Student: What surface does this nanobody cover on its target, a DUF1064 domain-containing protein from Parasutterella?

Target: MNKTETAFAAMLETRKRSGEIVDYWFEAVSFKIADNQCRYTPDFLVLLNDMSLVVFEVKGSFRIIADDAKVKCKVFSSKYPLQLYIVAPRPKKVGAGWECLSYTDEQPPINLN

Starting nanobody, numbered sequentially along the chain: QVQLQESGGGLVMTGGSLRLSCAVSGRTSSILIMAWFRQAPGKEREFVSGMLWASEASYSADSVKDRFTISRDKTKNTVYLQMNSLKPEDTAVYYCAARDPEGSNRVNASSYYAYWGQGTQVTVSS

Predicted complex (target, then binder):
Amino acid sequence: MNKTETAFAAMLETRKRSGEIVDYWFEAVSFKIADNQCRYTPDFLVLLNDMSLVVFEVKGSFRIIADDAKVKCKVFSSKYPLQLYIVAPRPKKVGAGWECLSYTDEQPPINLN
Amino acid sequence: QVQLQESGGGLVMTGGSLRLSCAVSGRTSSILIMAWFRQAPGKEREFVSGMLWASEASYSADSVKDRFTISRDKTKNTVYLQMNSLKPEDTAVYYCAARDPEGSNRVNASSYYAYWGQGTQVTVSS
């Protein structure tokens, strides 16, 4: 777990303790996305209070996302019913918290501020 | 195809404990979630406890959260429900169920579970 992932995990732990989420797991499930051992392991799996599962992919910056990472995320989002949110720390001059994007344009189900 | 068979049900006194077993056979590589559901007479089937197959991360309905624990034995392909501090309200037929990742991200929605056992009766007497 790198420093950025550790920071996101610390935020998720706060949300779990406050009751905003039921639980979370780091790299808990590897999903098949294509034949020949093509798999995707999201950074975080989160169980929400409505008993829905969602996943988060943590990046240091949206400016530097590798092409193969983008492909894996898009294939996962099209193949599985779990909503995928890609998060990165806000630039320091903007403030604390996390920026978020989703391939379905849905708002993230947790407070990222 | 996945086949499920429950065992371990029976009569138990209030405050007692019981462990249910679910034998899992067939093509287990497609399983995302194993879960226990229960149904009392005249009531809808309700979610009890679930587990991610690969990681064994588990979660339970609020009504049983501190009393029931789901687990698995990888060597026997068996899923367990350990039930402690049983109450008369826990009286029901208990079902083992399995689902793949299709359909919905809701882990408690019984309509998205493709594979079911025949059920085992648990009766909690006062």

Tutor: A largely hydrophobic patch of strands and loops. CDR2 covers the target's Trp25, Ala28, Leu45, Leu47 and Met51. CDR3 runs along Asp50 to Leu53, pairing backbones, and reaches Tyr80 and Leu82. All structures and outcomes here are computed predictions, plausible but untested by experiment.

Student: The first step combines I33V and S58T. The binder's Ile33 grazes the target's Leu53, and Ser58 grazes Trp25. Does this favour binding?

Tutor: It strongly disfavours predicted binding, leaving no reliable pose. Such light contacts don't explain that, and neither edit can be singled out.

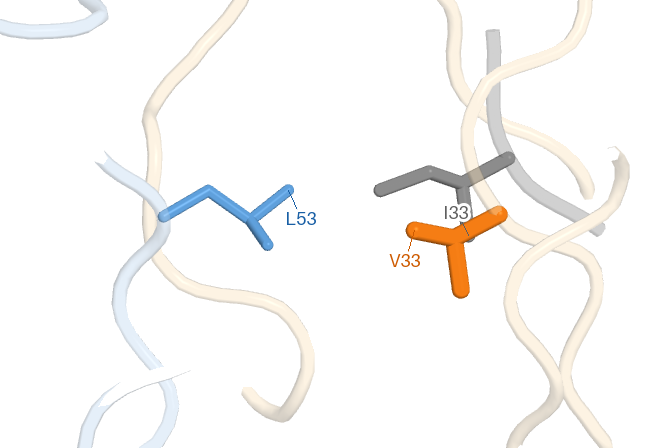
I33V near Leu53, with the old side chain gray, the new one orange and target residues blue. Here and below, any dashes link polar atoms that lie close in one sampled model; a bond that most other predictions lack is treated as absent in the text.

Student: Leu52, in CDR2, rests on the target's Leu45. Does L52Q retain, exceed or fall short of the running best's binding?

Tutor: It is predicted to fall far short, with no convincing placement. A polar amide probably suits this greasy spot poorly.

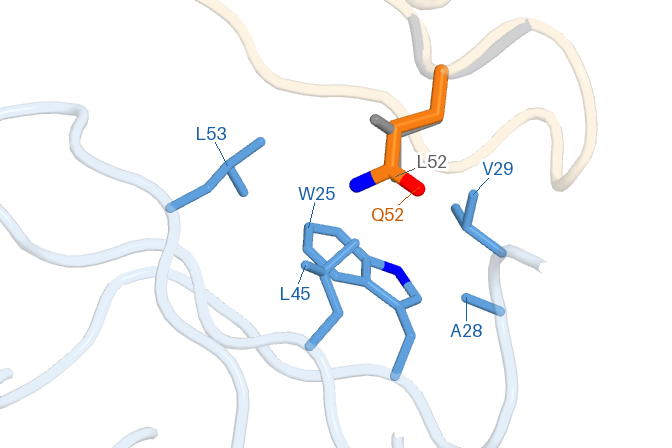
L52Q overlaid on the earlier pose, among Trp25, Ala28, Val29, Leu45 and Leu53.

Student: Ser55, also in CDR2, sits against the target's Ala28. What is the effect of S55D?

Tutor: Negative, and heavily so in the prediction. No trustworthy pose emerges, perhaps because a larger, charged group is hard to accommodate against alanine.

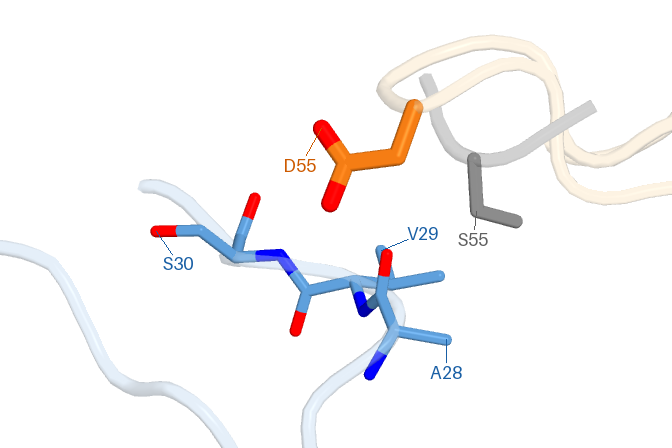
S55D beside Ala28, Val29 and Ser30.

Student: Nearby Ala57 leans on the target's Trp25. How does A57N affect affinity?

Tutor: Predicted affinity increases, making this the running best. Asn57 leans on the same tryptophan and may cover more of its ring.

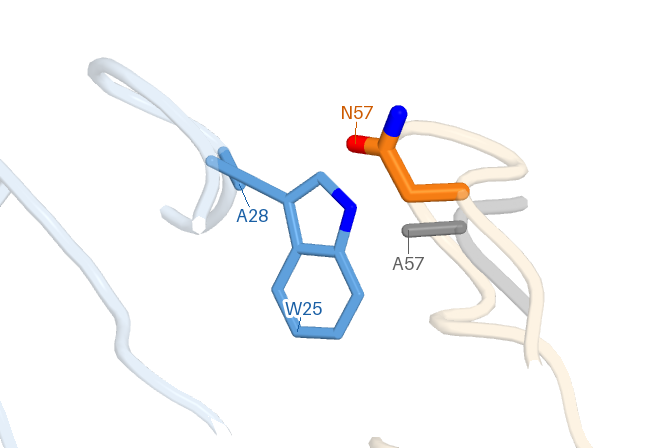
A57N with Trp25 and Ala28.

Student: Next come S55R, P101G and R106L. Ser55 meets Ala28; in CDR3, Pro101 lies on the target's Tyr80 and Arg106 forms a salt bridge with Asp50. Do they favour binding?

Tutor: They disfavour it in the model. Arg55 only brushes Trp25 and Phe26, Gly101 skims Tyr80 and Pro81, and Leu106 rests on Ser52 without a salt bridge. Any of these weakened contacts could be responsible.

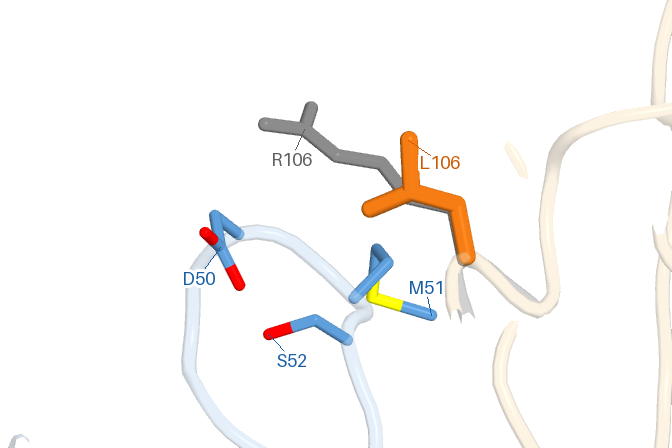
R106L beside Asp50, Met51 and Ser52.

Student: Now R99L with R106K, both in CDR3. Arg99 has no lasting target contact, while Arg106 pairs with Asp50. How does this variant compare?

Tutor: It exceeds the running best in predicted binding, and both edits stay. Lys106 keeps the salt bridge and hydrogen-bonds to Ser52; Leu99 makes no steady contact. The binder's Asn105 leaves Ser52, but Pro101 gains Phe31, and Glu102 packs and forms a salt bridge with Lys79. The loop may settle better, through either edit or both.

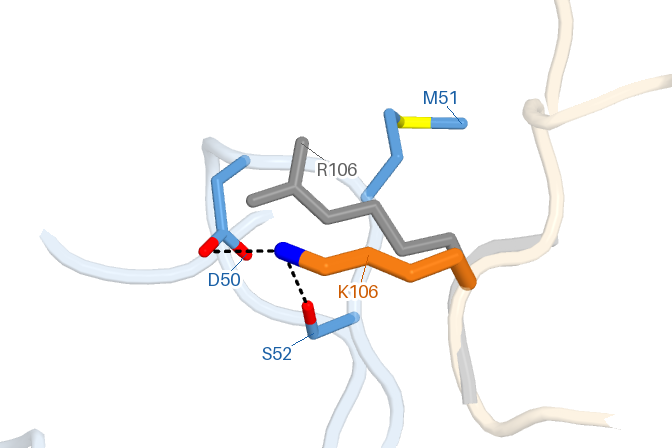
R106K with Asp50, Met51 and Ser52.

Student: Pro101 now touches the target's Phe31 and Tyr80. What is the effect of P101K?

Tutor: Positive, by prediction, so it carries forward. Lys101 keeps both aromatic contacts and hydrogen-bonds to the backbone of Ser30, which seems to outweigh the nearby like charge of Arg39. Elsewhere, the binder's Tyr59 gains Trp25, while Glu102 stops packing on Lys79 and Val107 on Leu47.

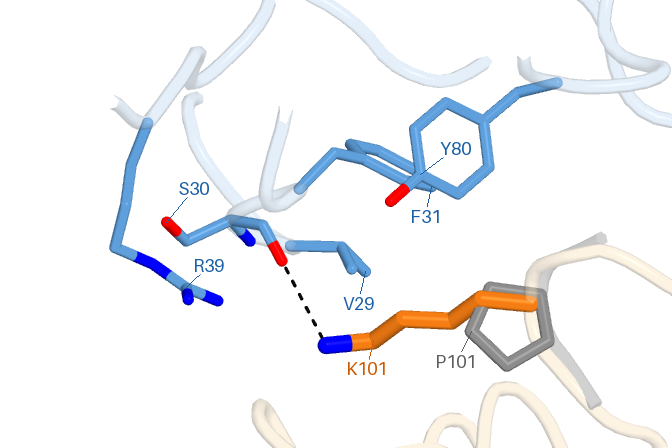
P101K among Val29, Ser30, Phe31, Arg39 and Tyr80.

Student: Glu102 still has its salt bridge to Lys79 and lies against Tyr80. What does E102D do to affinity?

Tutor: Modelled affinity drops sharply. Asp102 holds no steady contact, Lys101 loses Ser30 and Phe31, and Tyr59 loses Trp25. The charge is unchanged, so being one carbon shorter probably matters.

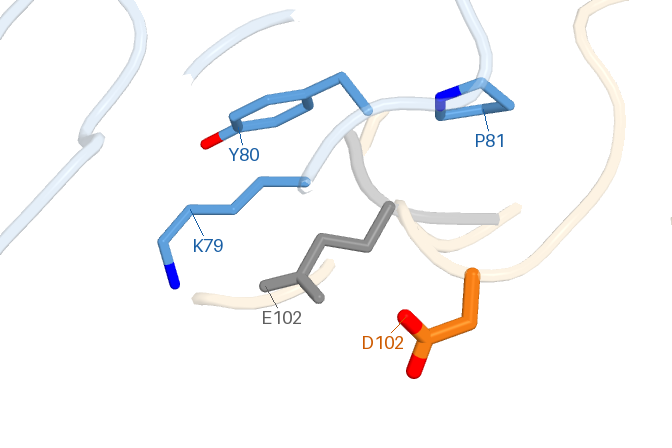
E102D near Lys79, Tyr80 and Pro81.

Student: Consider A54Q, S58T and S111E. In CDR2, Ala54 grazes Ala28 and Ser58 grazes Trp25; Ser111, in CDR3, has no stable target contact. Is binding favoured?

Tutor: It is predicted to be, and all three join the running best. Gln54 lies against Val29 and hydrogen-bonds to the Ser30 backbone. Thr58 still grazes Trp25, and Glu111 makes no steady contact. The binder's Phe47 loses Met51, and Tyr59 loses Trp25. Gln54 is a plausible contributor, though not isolated. Thr58 is tolerated here, casting suspicion on I33V in the first step.

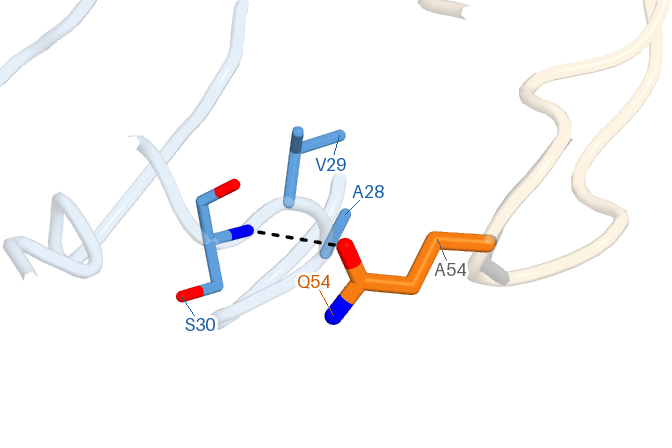
A54Q alongside Ala28, Val29 and Ser30.

Student: What about S55D with V107T? Ser55 touches Ala28, while Val107, in CDR3, bonds backbone to backbone with Met51 and packs against Met51 and Leu53. Is binding retained?

Tutor: Computed binding falls far short, with no dependable pose. S55D did that alone earlier, so this says little about threonine.

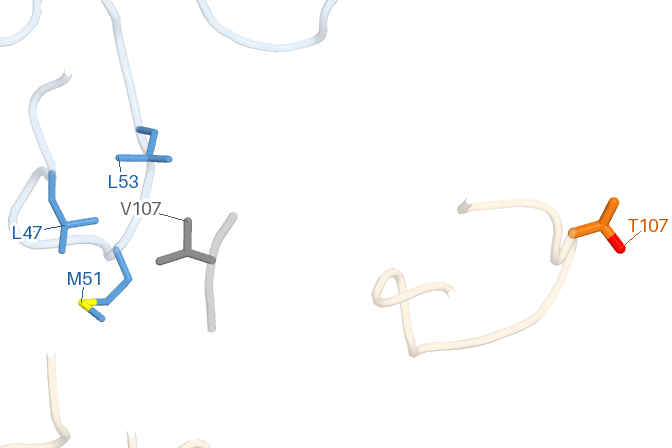
V107T overlaid on the earlier pose, with Leu47, Met51 and Leu53.

Student: Then L32K, V107W and N108Y. Leu32, in CDR1, contacts the target's Val29; Val107 sits on Met51 and Leu53, and Asn108 on Met51. Their effect?

Tutor: Negative. The predicted loss is large, and no credible pose remains. A charge against valine or crowding by two big rings could each explain it.

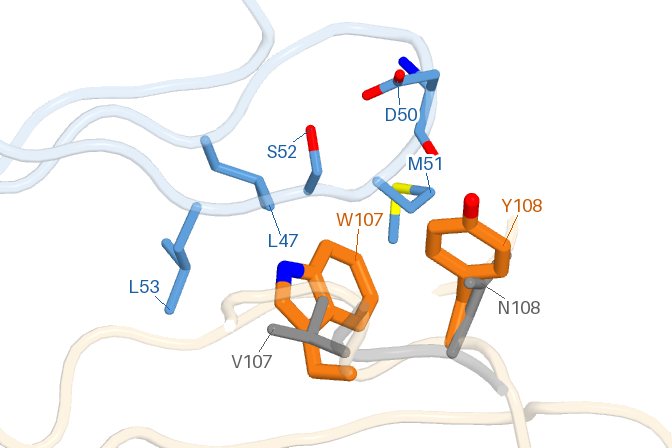
V107W and N108Y overlaid on the earlier pose, near Leu47 and Asp50 to Leu53.

Student: Ser104, in CDR3, just brushes the target's Pro81 and Leu82. How does S104A affect affinity?

Tutor: There is no discernible effect on predicted affinity, so serine stays. Ala104 brushes the same pair. Lys106 gains packing on Asp50, while Asn105 loses its Leu53 hydrogen bonds and its Leu82 contact. The contacts don't explain why that costs so little.

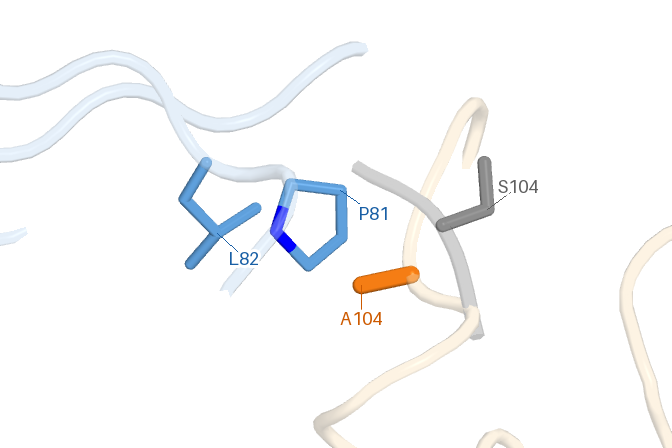
S104A next to Pro81 and Leu82.

Student: Leu52 now nestles among the target's Trp25, Val29 and Leu45. Does L52D favour binding?

Tutor: It greatly disfavours modelled binding. The nanobody takes a different pose, with Asp52 hydrogen-bonded to Trp25 and near the like-charged Asp23. As with glutamine, the likely trouble is polarity in a hydrophobic niche.

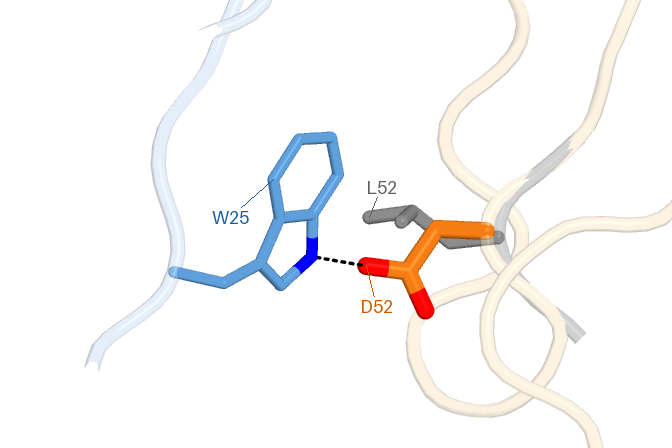
L52D beside Trp25, with the old binder overlaid on the new pose.

Student: Take V107F alone, where valine packs on Met51 and Leu53 and pairs with the Met51 backbone. How does it compare?

Tutor: It roughly retains predicted binding, and the running best is unchanged. Phe107 keeps those contacts and adds Leu47, while Tyr59 picks up Val22. There seems to be room for a ring, but no clear reward.

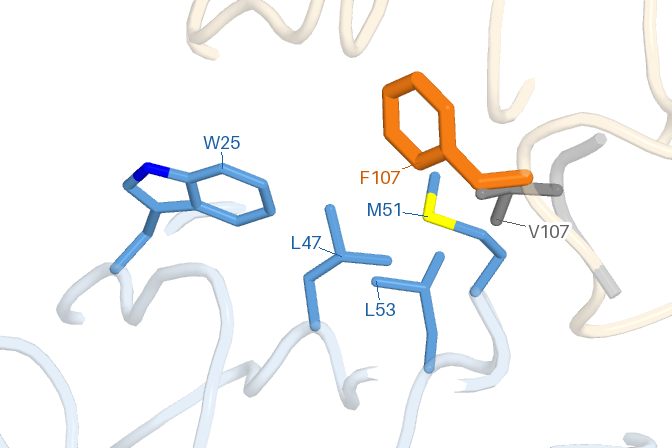
V107F among Trp25, Leu47, Met51 and Leu53.

Student: Now S55G, Y59R and K101E. Ser55 meets Ala28, and CDR2's Tyr59 covers Leu47 and Met51. Lys101 bonds to Ser30 and lies on Phe31 and Tyr80, near Arg39. What is the effect?

Tutor: Strongly negative in the prediction, with no reliable pose. Glutamate might complement Arg39, but any such benefit could be swamped by losing tyrosine's hydrophobic cover or loosening CDR2 with glycine. The edits can't be separated.

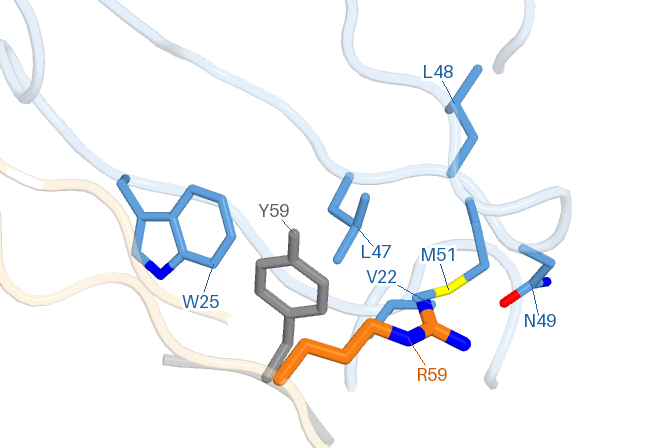
Y59R overlaid on the earlier pose, near Val22, Trp25, Leu47 and Met51.

Student: And K101A with E102D? Lys101 holds Ser30, Phe31 and Tyr80, while Glu102 engages Lys79 and Tyr80. What happens to affinity?

Tutor: Expected affinity decreases greatly, and the pose shifts. Ala101 keeps only Tyr80, and Asp102 scarcely reaches Lys79. The binder's Leu32 trades Val29 for Phe31, Ile33 gains Leu53 and Phe47 regains Met51, while Ser55 loses Ala28 and Tyr59 loses Met51. E102D was very costly alone, so alanine's share is unclear.

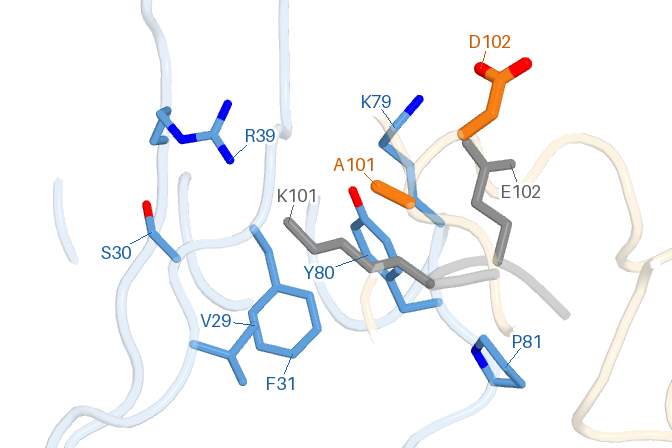
K101A and E102D with Ser30, Phe31, Arg39, Lys79 and Tyr80.

Student: Which design comes out best overall?

Tutor: The one carrying A54Q, A57N, S58T, R99L, P101K, R106K and S111E. It is predicted to bind far better than the start, with a confidently modelled interface.

Its sequence is: QVQLQESGGGLVMTGGSLRLSCAVSGRTSSILIMAWFRQAPGKEREFVSGMLWQSENTYSADSVKDRFTISRDKTKNTVYLQMNSLKPEDTAVYYCAALDKEGSNKVNASEYYAYWGQGTQVTVSS

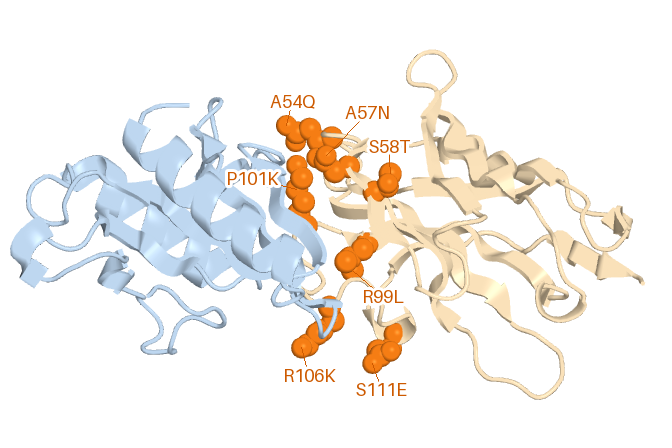
The final complex, with the target pale blue, the binder pale orange and side chains that differ from the start as orange spheres.

Student: So what does this target want from a binder?

Tutor: The predictions favour a hydrophobic centre with polar contacts around it. In the binder, that means Leu52 against the target's Trp25, Val29 and Leu45, Tyr59 over Leu47 and Met51, and valine or phenylalanine at 107, paired with the Met51 backbone. Around these, they favour Asn57 on Trp25, a small serine at 55, and long side chains, Gln54 and Lys101, reaching the Ser30 backbone. Charges fit where they find partners: Glu102 with Lys79, and Lys106 with Asp50.

They argue against polar or charged residues at 52, aspartate at 55, and shortening Glu102. The substitutions at 32, 33, 59 and 108 also deserve caution, though they lose only in combination with other edits.